Client: The target is a DUF177 domain-containing protein from Eubacteriales.

Target sequence: MKIEVKKLNALGKYTGSFKFEYDAPADLCLVPLCKIDGKVKAEAKYEIYADDSVGVSLKIAYRITGQCSYCLKDAARDIEKVYDILFVTEDDSENYYYDGVNIDLTTAVNDSILFSQPNVVLCNDCAGIDADNK

Starting binder: NSGLTRSERLAIHLMAMEIARERIKRYRNEASGPSPRARRKMLDRLLDQKMEEYRETMALFEAAAAAEAANQ

Structure prediction before any mutation:
């Protein structure tokens, strides 16, 4: 799952989008008693800027299934998030870096999965425990 | 009523905290991909956030269990 930036620049193709599915490493799921169920669905929308920086709107969708950590009943949750990511050719403390040739989205997808997942998944009977935090 | 004791719920979350700490640190330290400086900074913030969230969840579970015990 790459954006061939140098090739696209040479062709004058500065925007685009594509969808892909991703088999996330099992150890990216930090939710106790749960796993990521099936593949992560992703859509990347990109724009290549004149300075070769690349803006990527990364939409991810996945399902976490397992056991409720309060009562052990079956539990599941669907997650859908969009992250706006900037790739730059000069390393800085704020943005993702790439070599000016190709962007490999794997790290950004893994980071997005880590940032988007809840800390627990509860069954419907226990869901109210979390809602008391309003 | 659940299939878990209060002690078992606590143990589950303490173990989840330790596993998350180990996995995020390993993931943070792997040499690959773009933006090592920014990504490391982001993952350090994620680790702090996850530890706090797990502590908050443990407190909520303890309060729920205490409320159940008071109603029996």

Consultant: Every structure and every effect on binding discussed here comes from prediction, with nothing measured.

Client: What does R23G do in the binder's first helix?

Consultant: It is predicted to be deleterious. Arg23 rests against target Asp27 and Leu30 and hydrogen-bonds to the backbone of Cys29, whereas glycine only grazes Leu30. Losing that reach probably costs grip, and glycine may also loosen the helix.

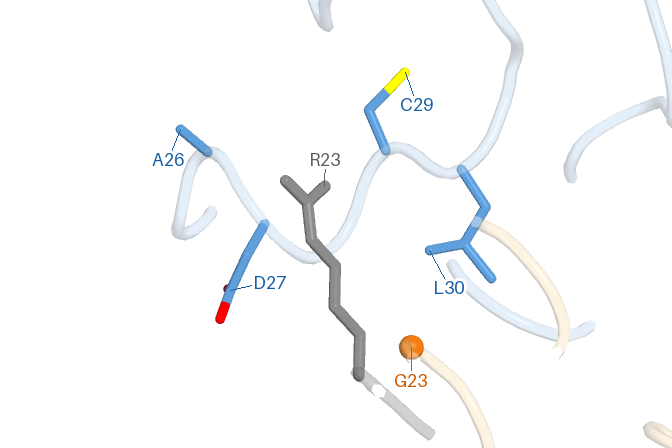
R23G near target Asp27, Cys29 and Leu30, with the old side chain gray, the new residue orange and the target's residues blue. These views use one predicted model apiece and draw its polar contacts as dashes; the text counts only contacts that most of the models share.

Client: And R39F, in the second helix?

Consultant: That ranks far worse. Arg39 lies against target Thr107 and forms a salt bridge with Asp111. Phenylalanine cannot pair with an acid, a plausible cause, but the variant has no reliable pose to inspect.

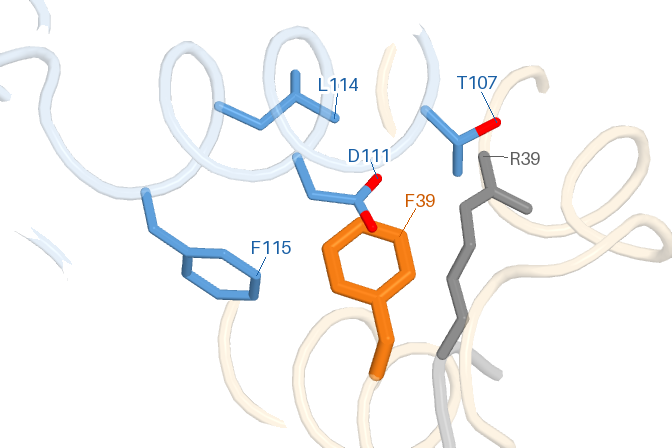
R39F beside target Thr107, Asp111, Leu114 and Phe115.

Client: How about K50E, further along that helix?

Consultant: It is expected to hurt badly. Lys50 donates a hydrogen bond to the backbone of target Gln117, which a glutamate side chain cannot do. The prediction settles on no trustworthy arrangement, so the new contacts are unknown.

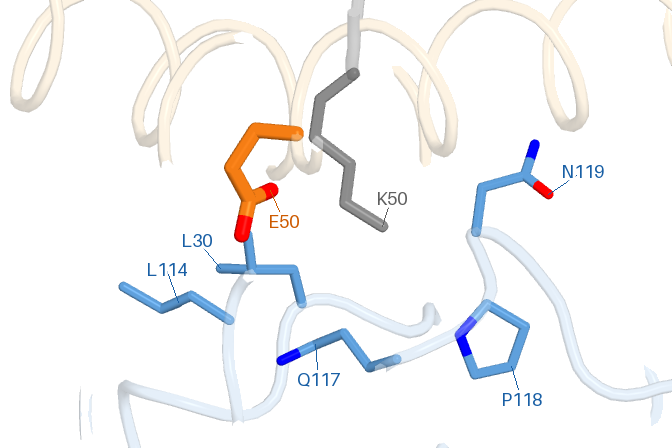
K50E, laid onto the reference's pose, near target Gln117, Pro118 and Asn119.

Client: What happens with L46P?

Consultant: It is predicted to be strongly deleterious. Leu46 sits on a hydrophobic patch formed by target Leu114 and Phe115. Proline would shrink that contact and probably distort the second helix, though the modelled placement is too uncertain to show it.

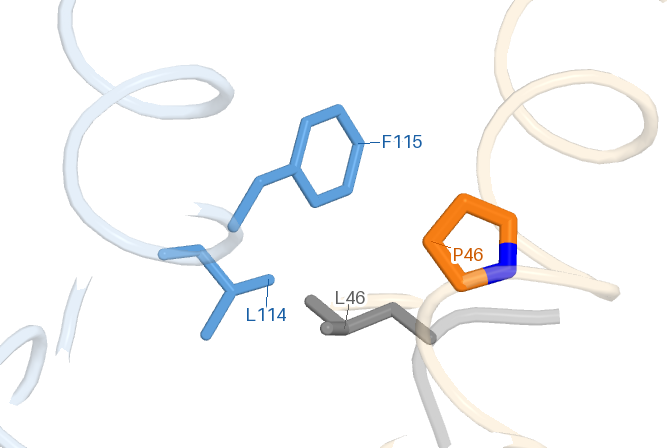
L46P next to target Leu114 and Phe115.

Client: What about L4V, R9Q and R26A together?

Consultant: The combination is predicted to be neutral, so the starting design remains the reference. In the opening loop, Val4 keeps target Leu72 and trades Tyr70 for Cys71. In the first helix, Gln9 preserves Arg9's packing and backbone hydrogen bond with target Tyr70. Ala26 gives up a salt bridge to target Asp27, which seems dispensable here, although the changes could offset one another.

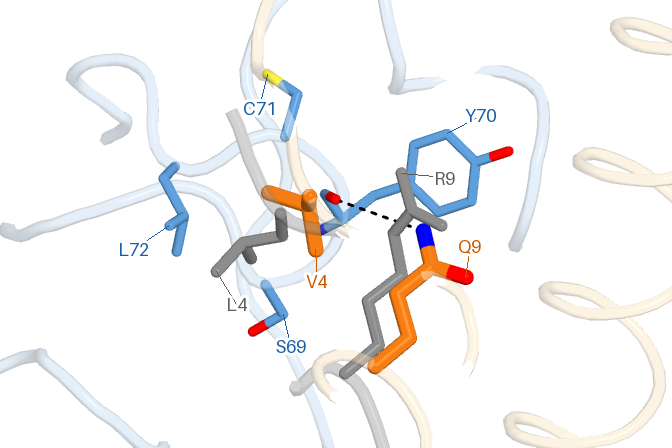
L4V and R9Q around target Tyr70, Cys71 and Leu72.

Client: How does M42K fare in the second helix?

Consultant: The modelled interaction gets stronger, and this variant becomes the reference. Met42 touches target Tyr96 and Phe115, while Lys42 keeps only Phe115, so the contacts alone don't explain the gain. Lysine may suit the nearby acidic target residues, Glu94 and Asp111, while its hydrocarbon stem still covers the ring.

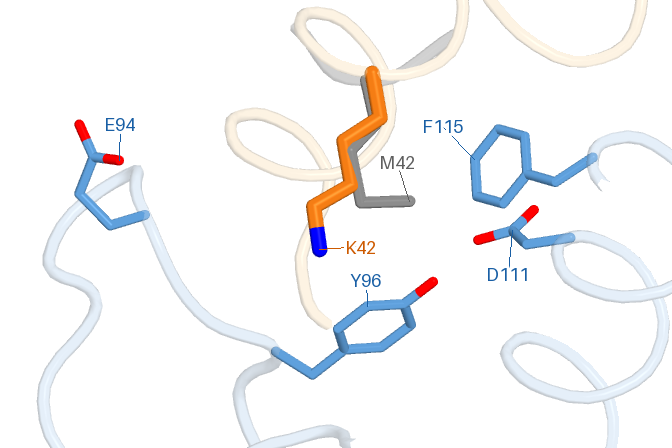
M42K among target Glu94, Tyr96, Asp111 and Phe115.

Client: What does L46R give?

Consultant: A much weaker modelled interaction. Arg46 still contacts target Phe115 and hydrogen-bonds to the backbones of Leu114 and Gln117, but leucine's packing on Leu114 goes, as does binder Lys50's bond to Gln117. Taken with the proline result, this suggests the position needs a nonpolar, helix-friendly residue.

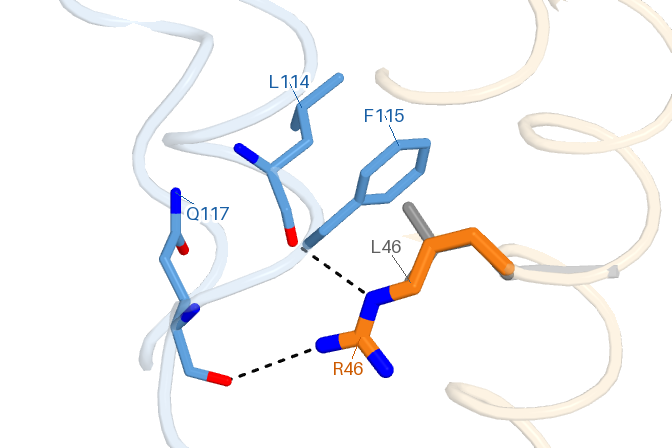
L46R with target Leu114, Phe115 and Gln117.

Client: And H13E, in the first helix?

Consultant: It is predicted to be beneficial and joins M42K in the reference. His13 only brushes target Val120, whereas Glu13 hydrogen-bonds to Ser69, and binder Ile12 gains contact with target Leu33. Carboxylates accept hydrogen bonds from hydroxyls well, so a marginal contact probably becomes a useful anchor.

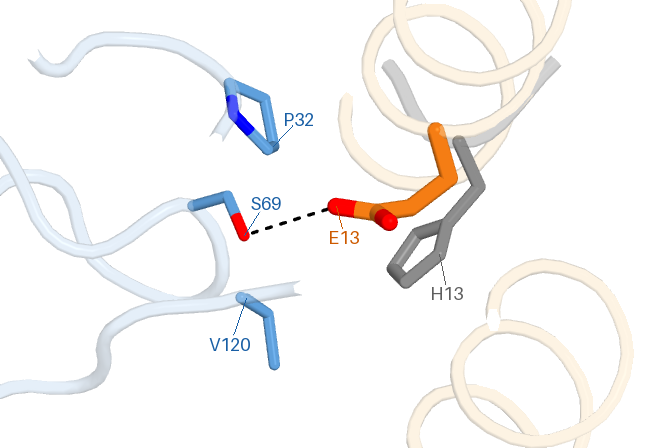
H13E near target Pro32, Ser69 and Val120.

Client: What if position 42 changes again, with K42D?

Consultant: That ranks worse. Asp42 touches target Phe115 just as lysine does, but binder Tyr27 loses target Asp27, and binder Ala38 loses target Asn95. With methionine and aspartate both behind lysine, a long, positive side chain seems to suit this acidic neighbourhood.

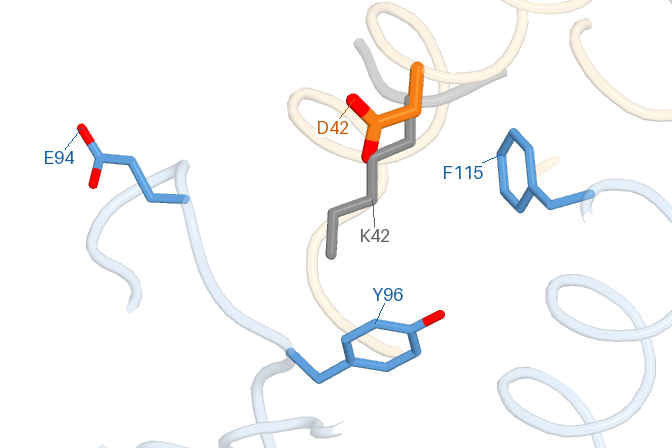
K42D beside target Glu94, Tyr96 and Phe115.

Client: How do R9K, I12Q and R39V do as a set?

Consultant: They are expected to hurt a great deal. In the first helix, Lys9 loses arginine's bond to the backbone of target Tyr70, and Gln12 drops isoleucine's packing on target Pro32 and Leu33. Val39 touches target Tyr96, Asp111 and Phe115 but cannot form the salt bridge, and the binder shifts. The lost bridge echoes R39F, though no single change can be blamed.

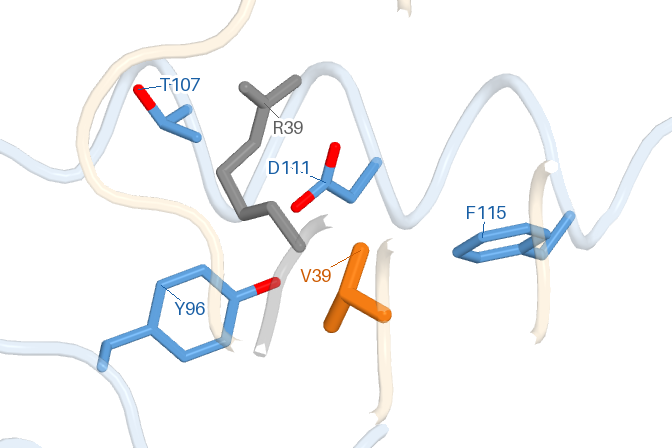
R39V among target Tyr96, Thr107, Asp111 and Phe115.

Client: What about A38E, early in the second helix?

Consultant: It ranks far worse. Ala38 fits against target Glu94 and Asn95. Glu38 contacts Ser93 and Glu94 and makes a backbone-to-backbone hydrogen bond with Ser93, but binder Glu13 loses target Ser69. A larger, negative side chain is probably unwelcome against this acidic loop.

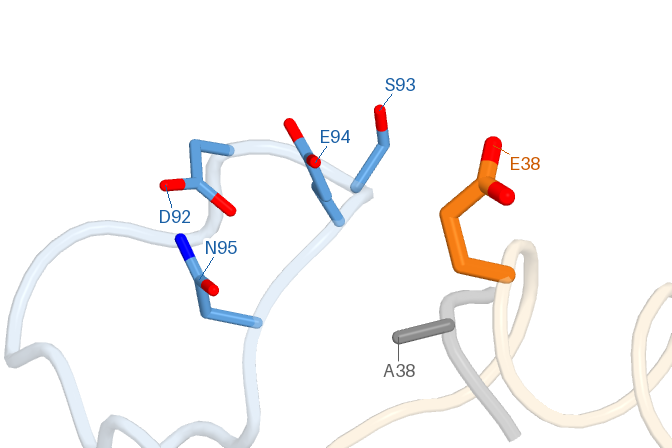
A38E along target Asp92, Ser93, Glu94 and Asn95.

Client: And K50D?

Consultant: The modelled interaction weakens. Lysine's bond to the backbone of target Gln117 disappears, Asp50 finds no lasting partner, and the binder moves on the target. Both acids tried here rank below lysine, suggesting a need for a long hydrogen-bond donor.

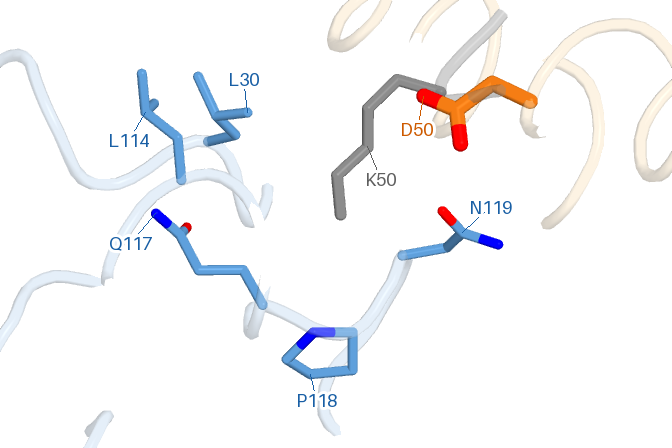
K50D near target Gln117, Pro118 and Asn119.

Client: What does L43W do in the second helix?

Consultant: It is predicted to be highly deleterious. Leu43 touches target Phe115, while Trp43 lies against Asp111 and Leu114 instead. Farther away, binder Leu4, Ile12 and Glu13 lose target Tyr70, Leu33 and Ser69, respectively. The bulky ring may keep the binder from seating properly.

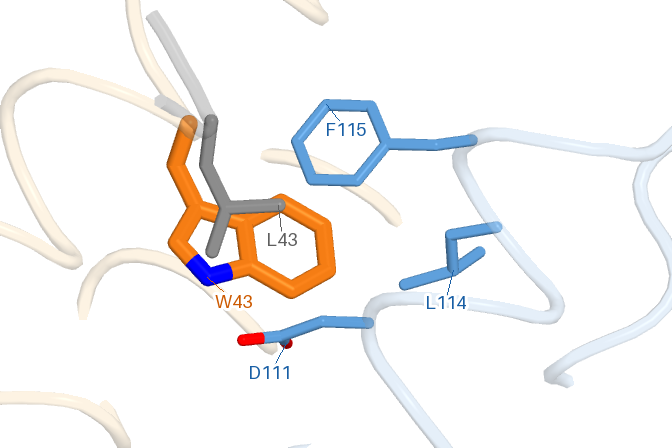
L43W beside target Asp111, Leu114 and Phe115.

Client: How about E53S, in the same helix?

Consultant: It is expected to hurt. Both residues hydrogen-bond to target Asn119 through their backbone, and serine replaces glutamate's packing with another hydrogen bond. However, binder Leu4, Ile12 and Glu13 lose the same contacts as with L43W. The local contacts offer no clear explanation, though serine is less favorable in helices.

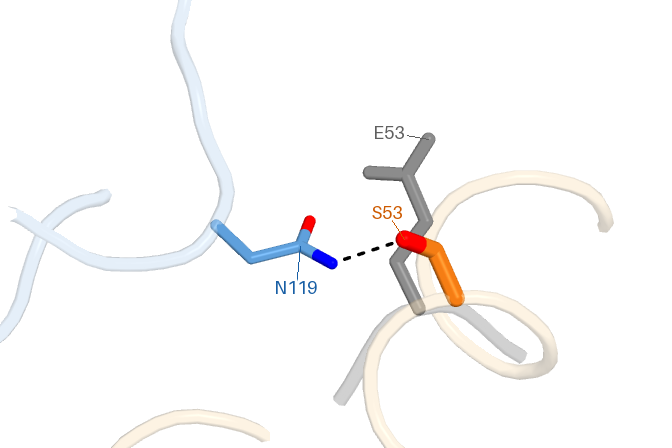
E53S next to target Asn119.

Client: What comes of E18K, A20I and Y27H, all in the first helix?

Consultant: This variant ranks worse. Position 18 makes no stable target contact with either side chain, and Ile20 touches target Leu30 as alanine does. His27 retains tyrosine's hydrogen bond to target Asp27 and its contacts with Leu28 and Leu114, but no longer packs against Asp27. Binder Ser2, Leu4 and Ile12 also lose contacts, and the responsible change is unclear.

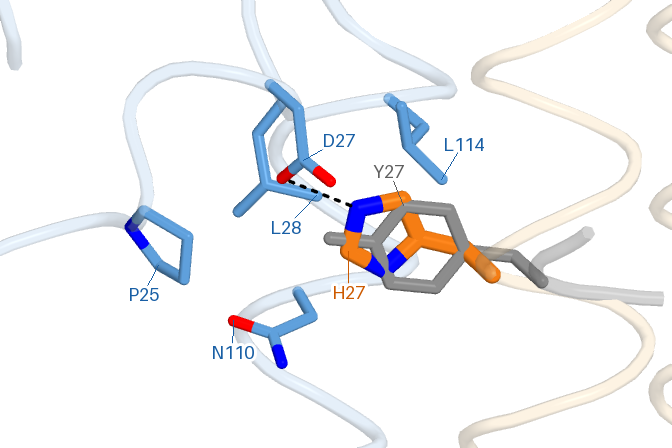
Y27H near target Asp27, Leu28 and Leu114.

Client: And A20I and Y27H with F61Y, in the second helix?

Consultant: That is predicted to be beneficial, and all three changes are kept. The binder shifts, and Ile20 extends alanine's contact with target Leu30 to Val31, Pro32 and Asn119, plausibly filling a largely nonpolar surface. His27 keeps tyrosine's packing partners and bonds to the backbone of target Asp27. Tyr61 loses phenylalanine's contacts with target Ser69, Tyr70, Leu122 and Ile129, while binder Ile12 and Glu13 now engage Tyr70. The preceding variant shares A20I and Y27H, so context appears to matter, but neither variant isolates any one change.

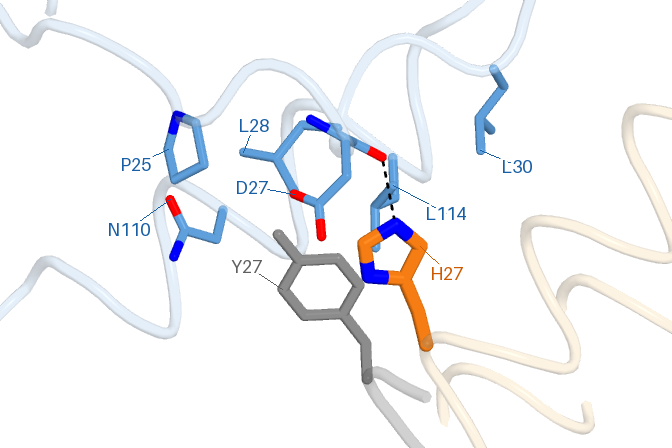
Y27H with target Asp27, Leu28, Leu30 and Leu114.

Client: Which design ranks best overall?

Consultant: This latest variant, carrying H13E, A20I, Y27H, M42K and F61Y. It ranks far better than the start, with a confidently predicted interface.

Final binder: NSGLTRSERLAIELMAMEIIRERIKRHRNEASGPSPRARRKKLDRLLDQKMEEYRETMALYEAAAAAEAANQ

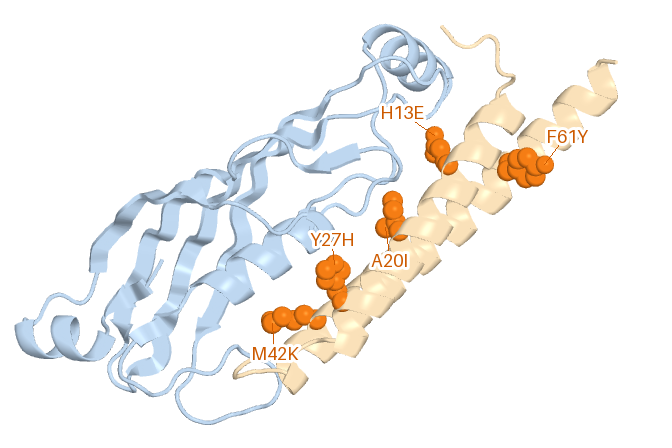
The whole final complex, with the target pale blue, the binder pale orange and side chains that differ from the start as orange spheres.

Client: So what does this target want from a binder?

Consultant: The predictions favor long, positive side chains facing its acidic region and neighbouring backbone. Binder Arg39 pairs with target Asp111, Lys42 covers Tyr96 and Phe115 and bonds to the backbone of Glu94, and Lys50 reaches Gln117 and Asn119. They favor leucine at binder positions 43 and 46, near target Phe115, a small residue at 38, and glutamate over serine at 53.

On the first helix, they favor a hydrogen-bond acceptor at 13, where glutamate finally meets target Tyr70 and Lys134, and a long donor such as Arg23 beside target Leu30. Nonpolar Ile12 and Ile20, along with His27, complete that face, though their support comes only from combined changes.

The predictions argue against acids at binder positions 38, 42 and 50, removing the charge at 39, glycine at 23, tryptophan at 43, and proline or arginine at 46.